The target was a bacterial HNH endonuclease.

Target sequence: MKPPICELCGEDFRHEWNGEEAGGGLVQFADYRPLPSGRMGHPEGLAFFCSRHLIEARSLHTLTLSEALQRMQN

Starting nanobody, numbered sequentially rather than by an antibody scheme: QVQLQESGGGLVQAGGSLRLSCAASGRTSEIYATGWFRQAPGKEREFVAAVRKYYRLTYYADSVKGRFTISRDNAKNTVFLQMNSLKPEDTAVYYCAGSRSDDHDAIDENFDYWGKGTQVTVSS

The predicted pose of the binder on its target:
Amino acid sequence: MKPPICELCGEDFRHEWNGEEAGGGLVQFADYRPLPSGRMGHPEGLAFFCSRHLIEARSLHTLTLSEALQRMQN
Amino acid sequence: QVQLQESGGGLVQAGGSLRLSCAASGRTSEIYATGWFRQAPGKEREFVAAVRKYYRLTYYADSVKGRFTISRDNAKNTVFLQMNSLKPEDTAVYYCAGSRSDDHDAIDENFDYWGKGTQVTVSS
């Protein structure tokens, strides 16, 4: 699983997860595919966004992750 | 150095419950996934469940989904396996295991740290 680093801006939340609540959240996009049984890792179409970008990212959940990121950069 | 110690094993009747604990000590910041494996006599050690360092995401073997719950107490570096609706087929030595990665197949070759195991026996 990718660490809690904002996919858009790179803000790093790793230290907040070692026993504390972190800001931001995960968003599942249109290309989300759960991992096969018995596999750990990071699913396609799943990304973490900081609180500043989370609301916009969630509003774009009907796009693929790549399309959503392109929209948010513009 | 990471040390893992299991507790909570024992004898239980079919349909019963047990809760296993795994206490981690040492350089526990190196652990990105903690899980449980089990080995019945004459069988290969098999994956049971894991919990990730980040997001508290959990994974389960199909044979235990809906019956077993893995959880983590971040404050105490302790991982729990709540085992409900136990069956004789669940009889095994249960091992706590830790990995320095959370991006791999959940097989024993990919886990770096191991406890000594705790026996769980489910009688009919």

All structures and binding changes described here were computed, and none was measured.

## Design 1

The first mutation was H to Y at position 104, in CDR3, where the histidine's backbone hydrogen-bonded to that of target M40. Predicted affinity decreased sharply, and the starting nanobody remained the incumbent. The variant had no reliable binding pose. A backbone bond needs no particular side chain, but the larger ring may have disturbed the loop that presented it.

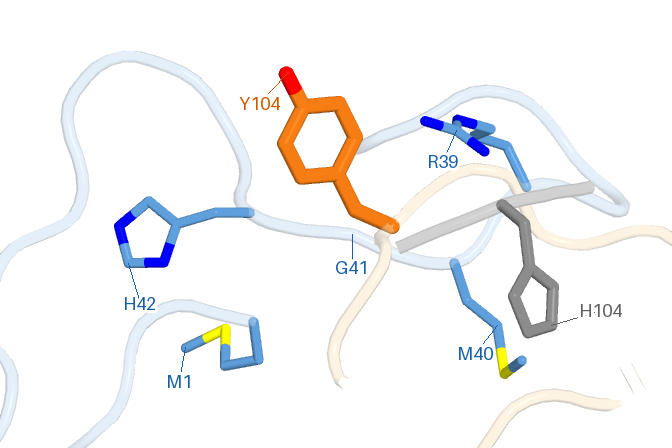
H to Y at position 104, overlaid on the earlier pose near target R39, M40 and G41, with the old side chain gray, the new one orange and the target blue. Throughout, dashed lines are the polar contacts of just the one model drawn; the text counts only contacts that most of the models share.

## Design 2

Y to F at position 59 removed the hydroxyl from a CDR2 ring resting against target M40. The mutation was predicted to be neutral and was not kept. Phenylalanine maintained the contact, suggesting that the ring mattered more than its hydroxyl.

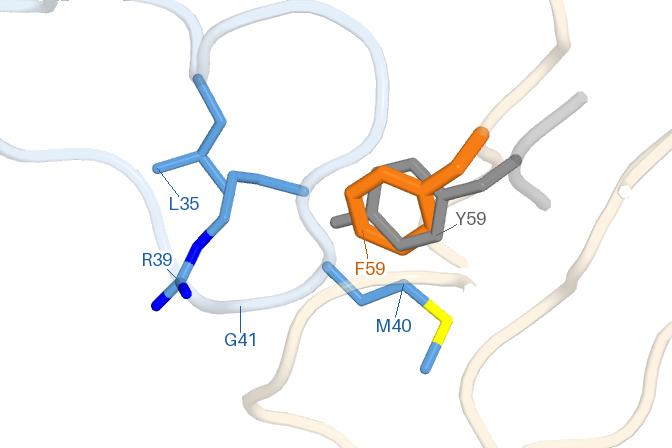
Y to F at position 59, with target L35, R39, M40 and G41.

## Design 3

D to I at position 102 replaced a CDR3 aspartate that touched target M1 and shared a backbone hydrogen bond with target G41. This design underperformed the incumbent in silico and was dropped. Its placement on the target was uncertain; a branched, nonpolar residue may have suited the loop less well.

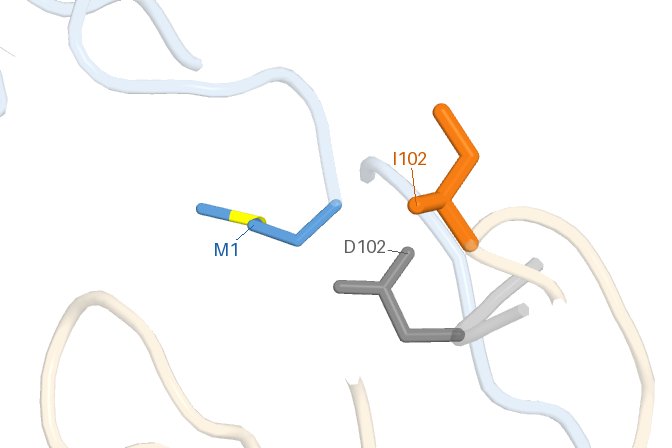
D to I at position 102, overlaid on the earlier pose beside target M1.

## Design 4

Two CDR2 mutations came together, R to K at position 52 and Y to N at position 54. The arginine had hydrogen-bonded to the backbone of target G41, and the tyrosine had lain against target P3, P4, R14 and W17. The pair was predicted to be highly damaging and was discarded. No dependable pose emerged. Losing a broad ring from a patch of prolines and tryptophan was a plausible cause, though the lysine could have contributed.

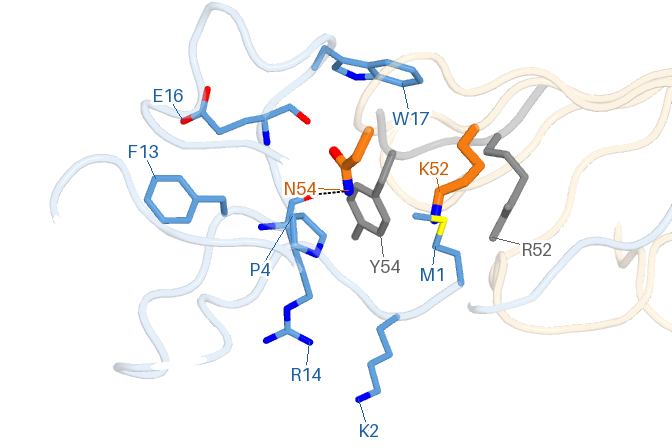
Y to N at position 54 and R to K at position 52, with nearby target residues including P4, R14 and W17.

## Design 5

Y to A at position 32, in CDR1, was combined with A to L at position 106, in CDR3. The tyrosine had no stable target contact, while the alanine made a backbone hydrogen bond with target G38. Predicted affinity increased, and this design became the incumbent.

Binder A32 now touched target M1. L106 kept the backbone bond and spread over target G38, R39 and M40, while binder D102 gained a hydrogen bond to the backbone of target K2. Better coverage of the methionines may have helped, but neither mutation was tested alone.

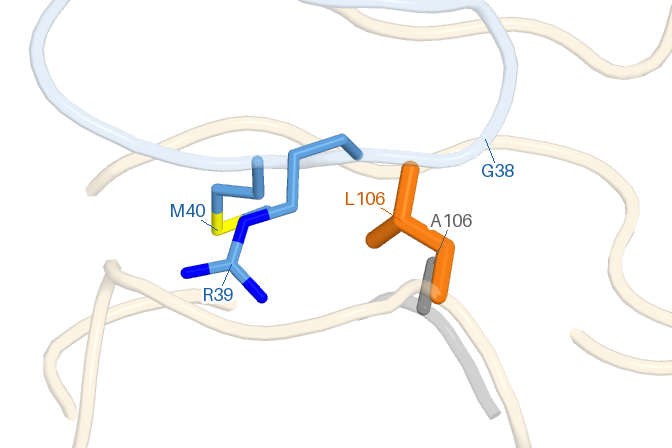
A to L at position 106, with target G38, R39 and M40.

## Design 6

L to R at position 106 put a charge in place of the leucine covering target G38, R39 and M40. By the score it was far inferior to the incumbent, and the leucine stayed. The variant could not be placed with confidence. Arginine probably sacrificed nonpolar contact while bringing a positive charge close to target R39.

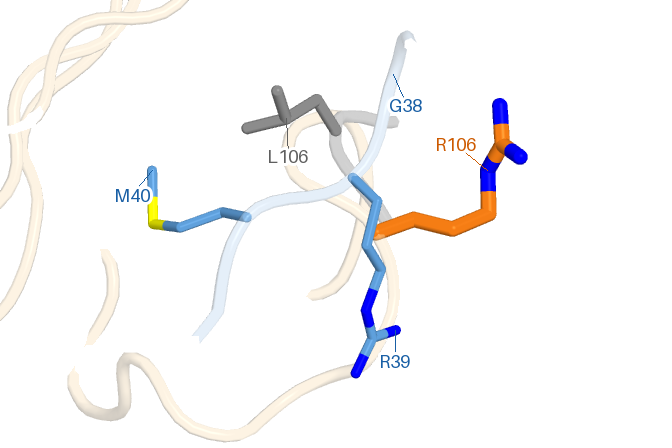
L to R at position 106, overlaid on the earlier pose by target G38, R39 and M40.

## Design 7

D to I at position 102 was tried again in the new incumbent, where the aspartate touched target M1 and hydrogen-bonded to target H42 and the K2 backbone. It was predicted to be deleterious and was not retained. Isoleucine contacted target M1, M40 and G41 and made a backbone bond with G41, but the bonds to K2 and H42 were gone. Extra nonpolar contact apparently did not replace them.

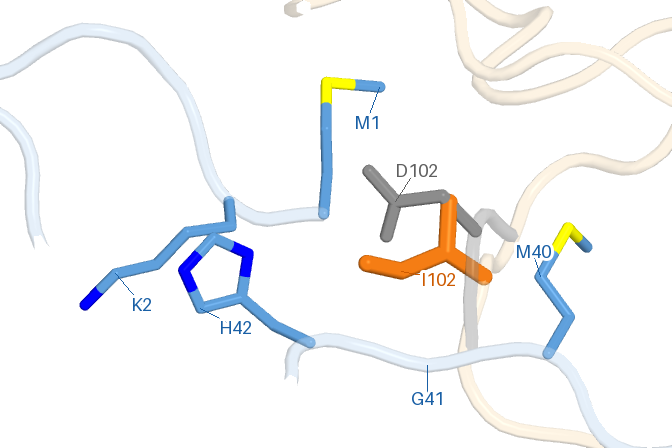
D to I at position 102, with target M1, K2, M40, G41 and H42.

## Design 8

This design paired R to K at position 100 with L to A at position 106, both in CDR3. The arginine only grazed target M1, whereas the leucine covered target G38 through M40. Predicted affinity decreased, leaving the incumbent in place. The lysine made no lasting contact. Alanine kept the G38 backbone bond and touched M40 but no longer lay against G38 or R39, so reduced coverage was the likelier cause.

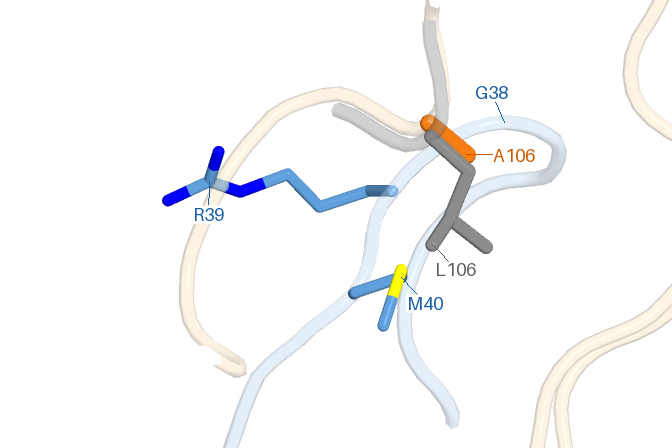
L to A at position 106, with target G38, R39 and M40.

## Design 9

R to D at position 52 was combined with R to K at position 100. Binder R52 had touched target M40 and hydrogen-bonded to target H42 and the G41 backbone; R100 had brushed target M1. The pair was predicted to be tolerated, with no real gain, and was not carried forward.

The aspartate only skimmed target M1 and M40, and the lysine had no persistent contact. New contacts from binder Y55 and L57 to the target's N-terminus may have compensated. Neither arginine appeared essential.

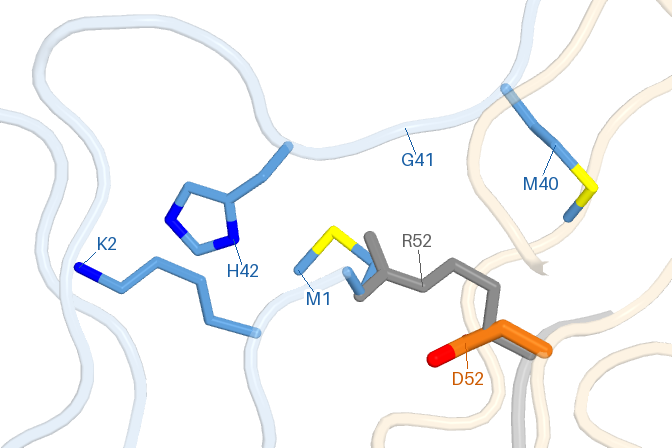
R to D at position 52, with target M1, K2, M40, G41 and H42.

## Design 10

D to Y at position 102 substituted a ring for the aspartate that touched target M1 and bonded to K2 and H42. The incumbent outperformed this design in silico and was kept. Tyrosine lay against target M1 and P3 but made neither hydrogen bond. As with isoleucine, added bulk seemed a poor exchange for a small polar group.

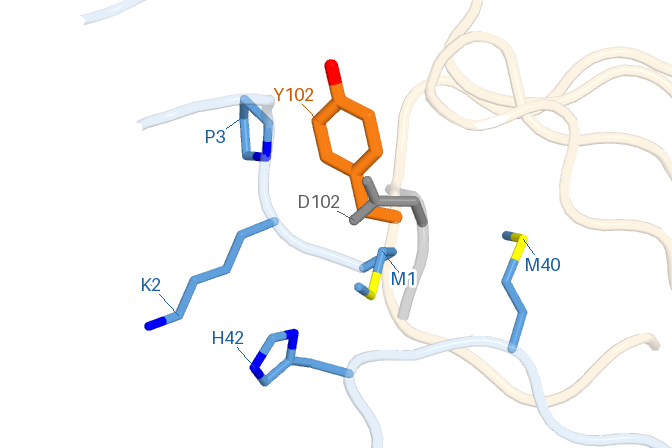
D to Y at position 102, with target M1, K2, P3, M40 and H42.

## Design 11

Y to G at position 55, in CDR2, accompanied D to E at position 102. The tyrosine had contacted target K2, P4, L26 and F48 and hydrogen-bonded to the P3 backbone; the aspartate had engaged target M1, K2 and H42. Predicted affinity decreased steeply, and both mutations were dropped. There was no credible pose. Glycine presumably left a hydrophobic patch uncovered, although the longer acid may also have fitted poorly.

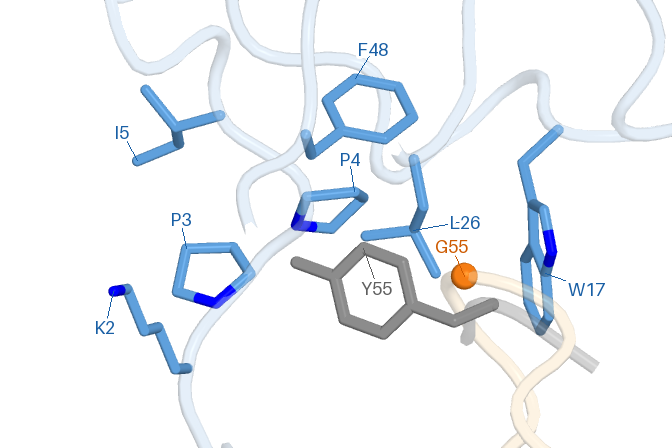
Y to G at position 55, with target residues including P3, P4, L26 and F48.

## Design 12

The mutations were Y to R at position 54 and L to Q at position 106. The tyrosine had spanned target M1, P3, P4, R14 and W17, and the leucine target G38 through M40. Together they were predicted to be strongly deleterious, so the incumbent stood. The binding pose became unreliable. Both put polar groups on largely nonpolar contacts, and either could have been responsible.

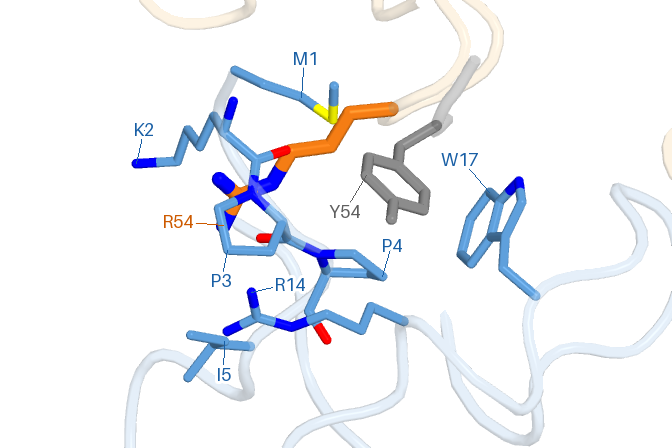
Y to R at position 54, overlaid on the earlier pose near target M1, P3, P4, R14 and W17.

## Design 13

S to D at position 29, in CDR1, came with K to R at position 53, in CDR2. The serine lightly touched target M1, and the lysine's backbone hydrogen-bonded to target W17. This design was superior by the score and became the incumbent. Binder D29 remained peripheral, while R53 kept the W17 bond and also reached M1. That contact may have helped, as might an acid near the target's N-terminus; the two effects were not separated.

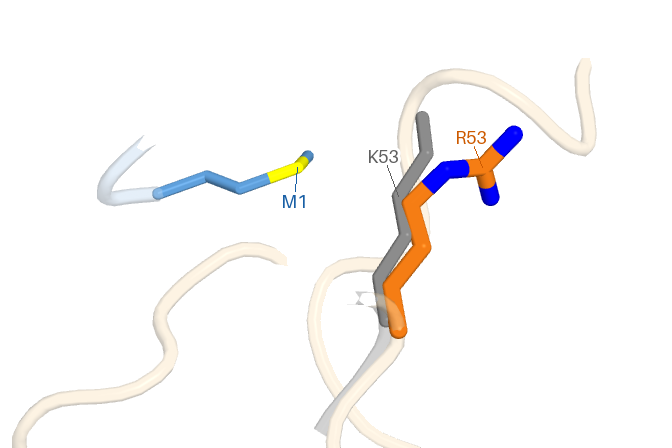
K to R at position 53, beside target M1.

## Design 14

I to Y at position 31 enlarged a CDR1 residue that made only glancing contact with target M1. It underperformed badly in silico and was rejected. The tyrosine found no stable partner, and binder A32, R53 and Y54 all lost contact with M1. The ring may therefore have acted indirectly, by shifting the loops around that methionine.

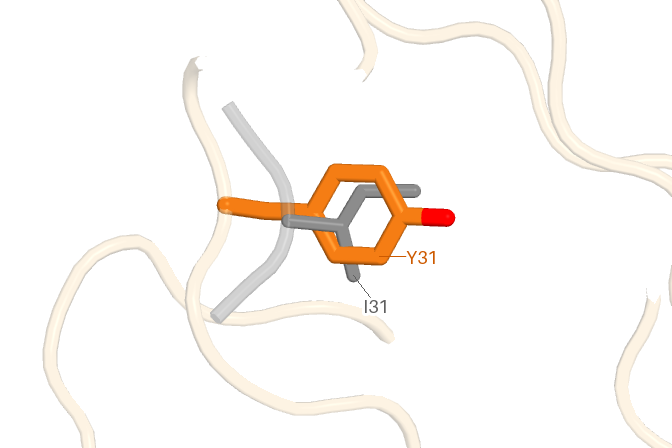
I to Y at position 31, with no target residue close enough to be drawn.

## Design 15

R to V at position 100 was paired with D to R at position 102. The arginine had been at the fringe of target M1, while the aspartate touched M1 and bonded to the target K2 backbone. Predicted affinity decreased greatly, and the incumbent was unchanged. No trustworthy pose was found. A long, positive side chain near the target's N-terminus and K2 was a likely liability, though the valine may also have altered CDR3.

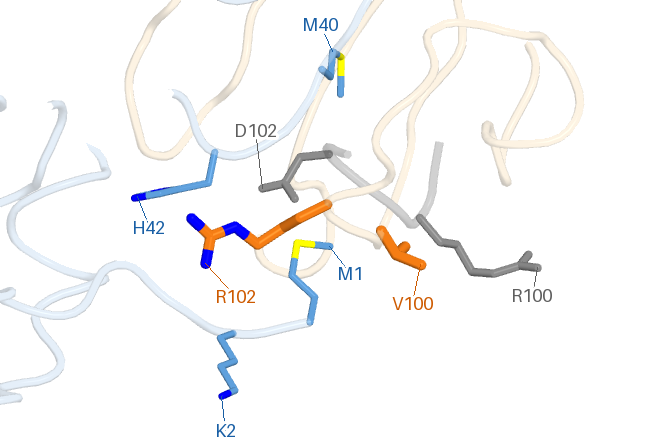
D to R at position 102 and R to V at position 100, with target M1, K2, M40 and H42.

## Design 16

CDR1 received I to V at position 31 and A to V at position 32. The isoleucine had brushed target M1, and the alanine had sat against it. The pair was predicted to be severely damaging and was not kept. Neither valine held a target contact, and binder R53 lost M1, Y54 lost target P3, and D102 lost its bond to target K2. These small substitutions may have displaced neighbouring loops, though the contacts did not show which was responsible.

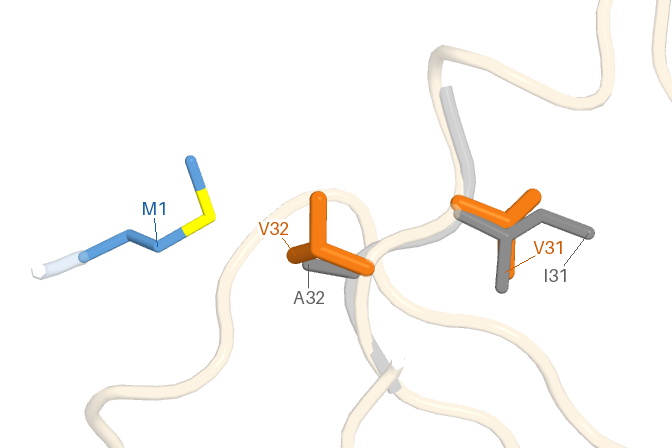
A to V at position 32 and I to V at position 31, near target M1.

## Design 17

R to Q at position 52 removed the charge from a residue that touched target M40 and hydrogen-bonded to the G41 backbone. The mutation was predicted to be beneficial, giving a new incumbent.

Glutamine preserved both interactions. Binder Y55 gained target K2 and H42 and R56 bonded to the target N18 backbone, while R53 lost M1, Y54 lost W17 and Y55 lost its P3 bond. A neutral amide may have kept the useful contacts without placing positive charge near target K2 and R39. That would also fit design 9, where aspartate removed the positive charge but lost the G41 bond.

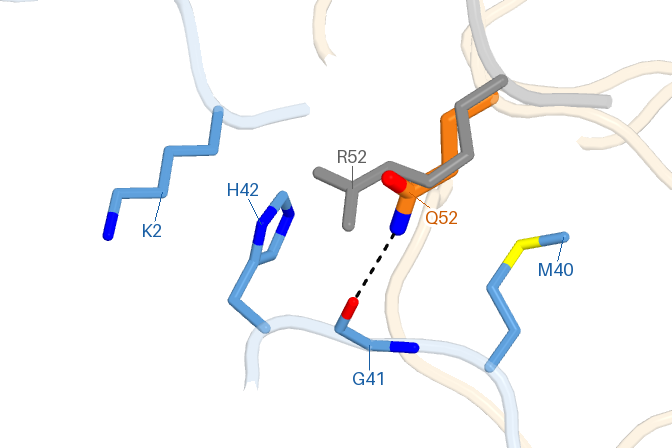
R to Q at position 52, with target K2, M40, G41 and H42.

## What the predictions favored

Design 17 was the best overall, far superior to the start by the score and with a confidently modelled interface. It carried D29, A32, Q52, R53 and L106.

Final sequence: QVQLQESGGGLVQAGGSLRLSCAASGRTDEIAATGWFRQAPGKEREFVAAVQRYYRLTYYADSVKGRFTISRDNAKNTVFLQMNSLKPEDTAVYYCAGSRSDDHDLIDENFDYWGKGTQVTVSS

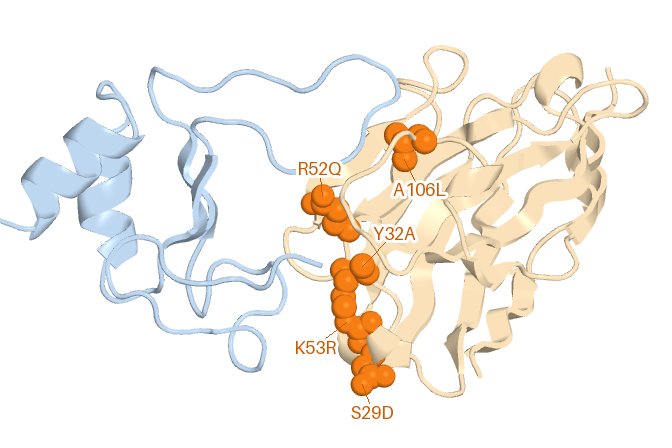
The final complex, with the target pale blue, the binder pale orange and side chains that differ from the start as orange spheres.

The predictions favored a binder that gripped both the target's N-terminus and its loop from G38 to H42. On the N-terminal side, they favored aromatic rings at binder positions 54 and 55, covering target M1 through P4, R14 and L26, although these were only replaced alongside other mutations. Aspartate at 102, bonding to target K2 and H42, was preferred in every comparison. Isoleucine at 31 and alanine at 32 seemed to support the contacts around target M1.

Along the loop, the preferred residues were a neutral hydrogen-bonding glutamine at 52, an aromatic ring at 59 and a nonpolar leucine at 106, all against target M40. Binder H104 and L106 paired backbone to backbone with target M40 and G38. Binder D103 and D105 formed salt bridges with target R39, though neither was varied.

The predictions argued against tyrosine at 31 or 104, bulky replacements at 102 and positive charge at 106. More tentatively, they disfavored valines at 31 and 32 and loss of the rings at 54 or 55.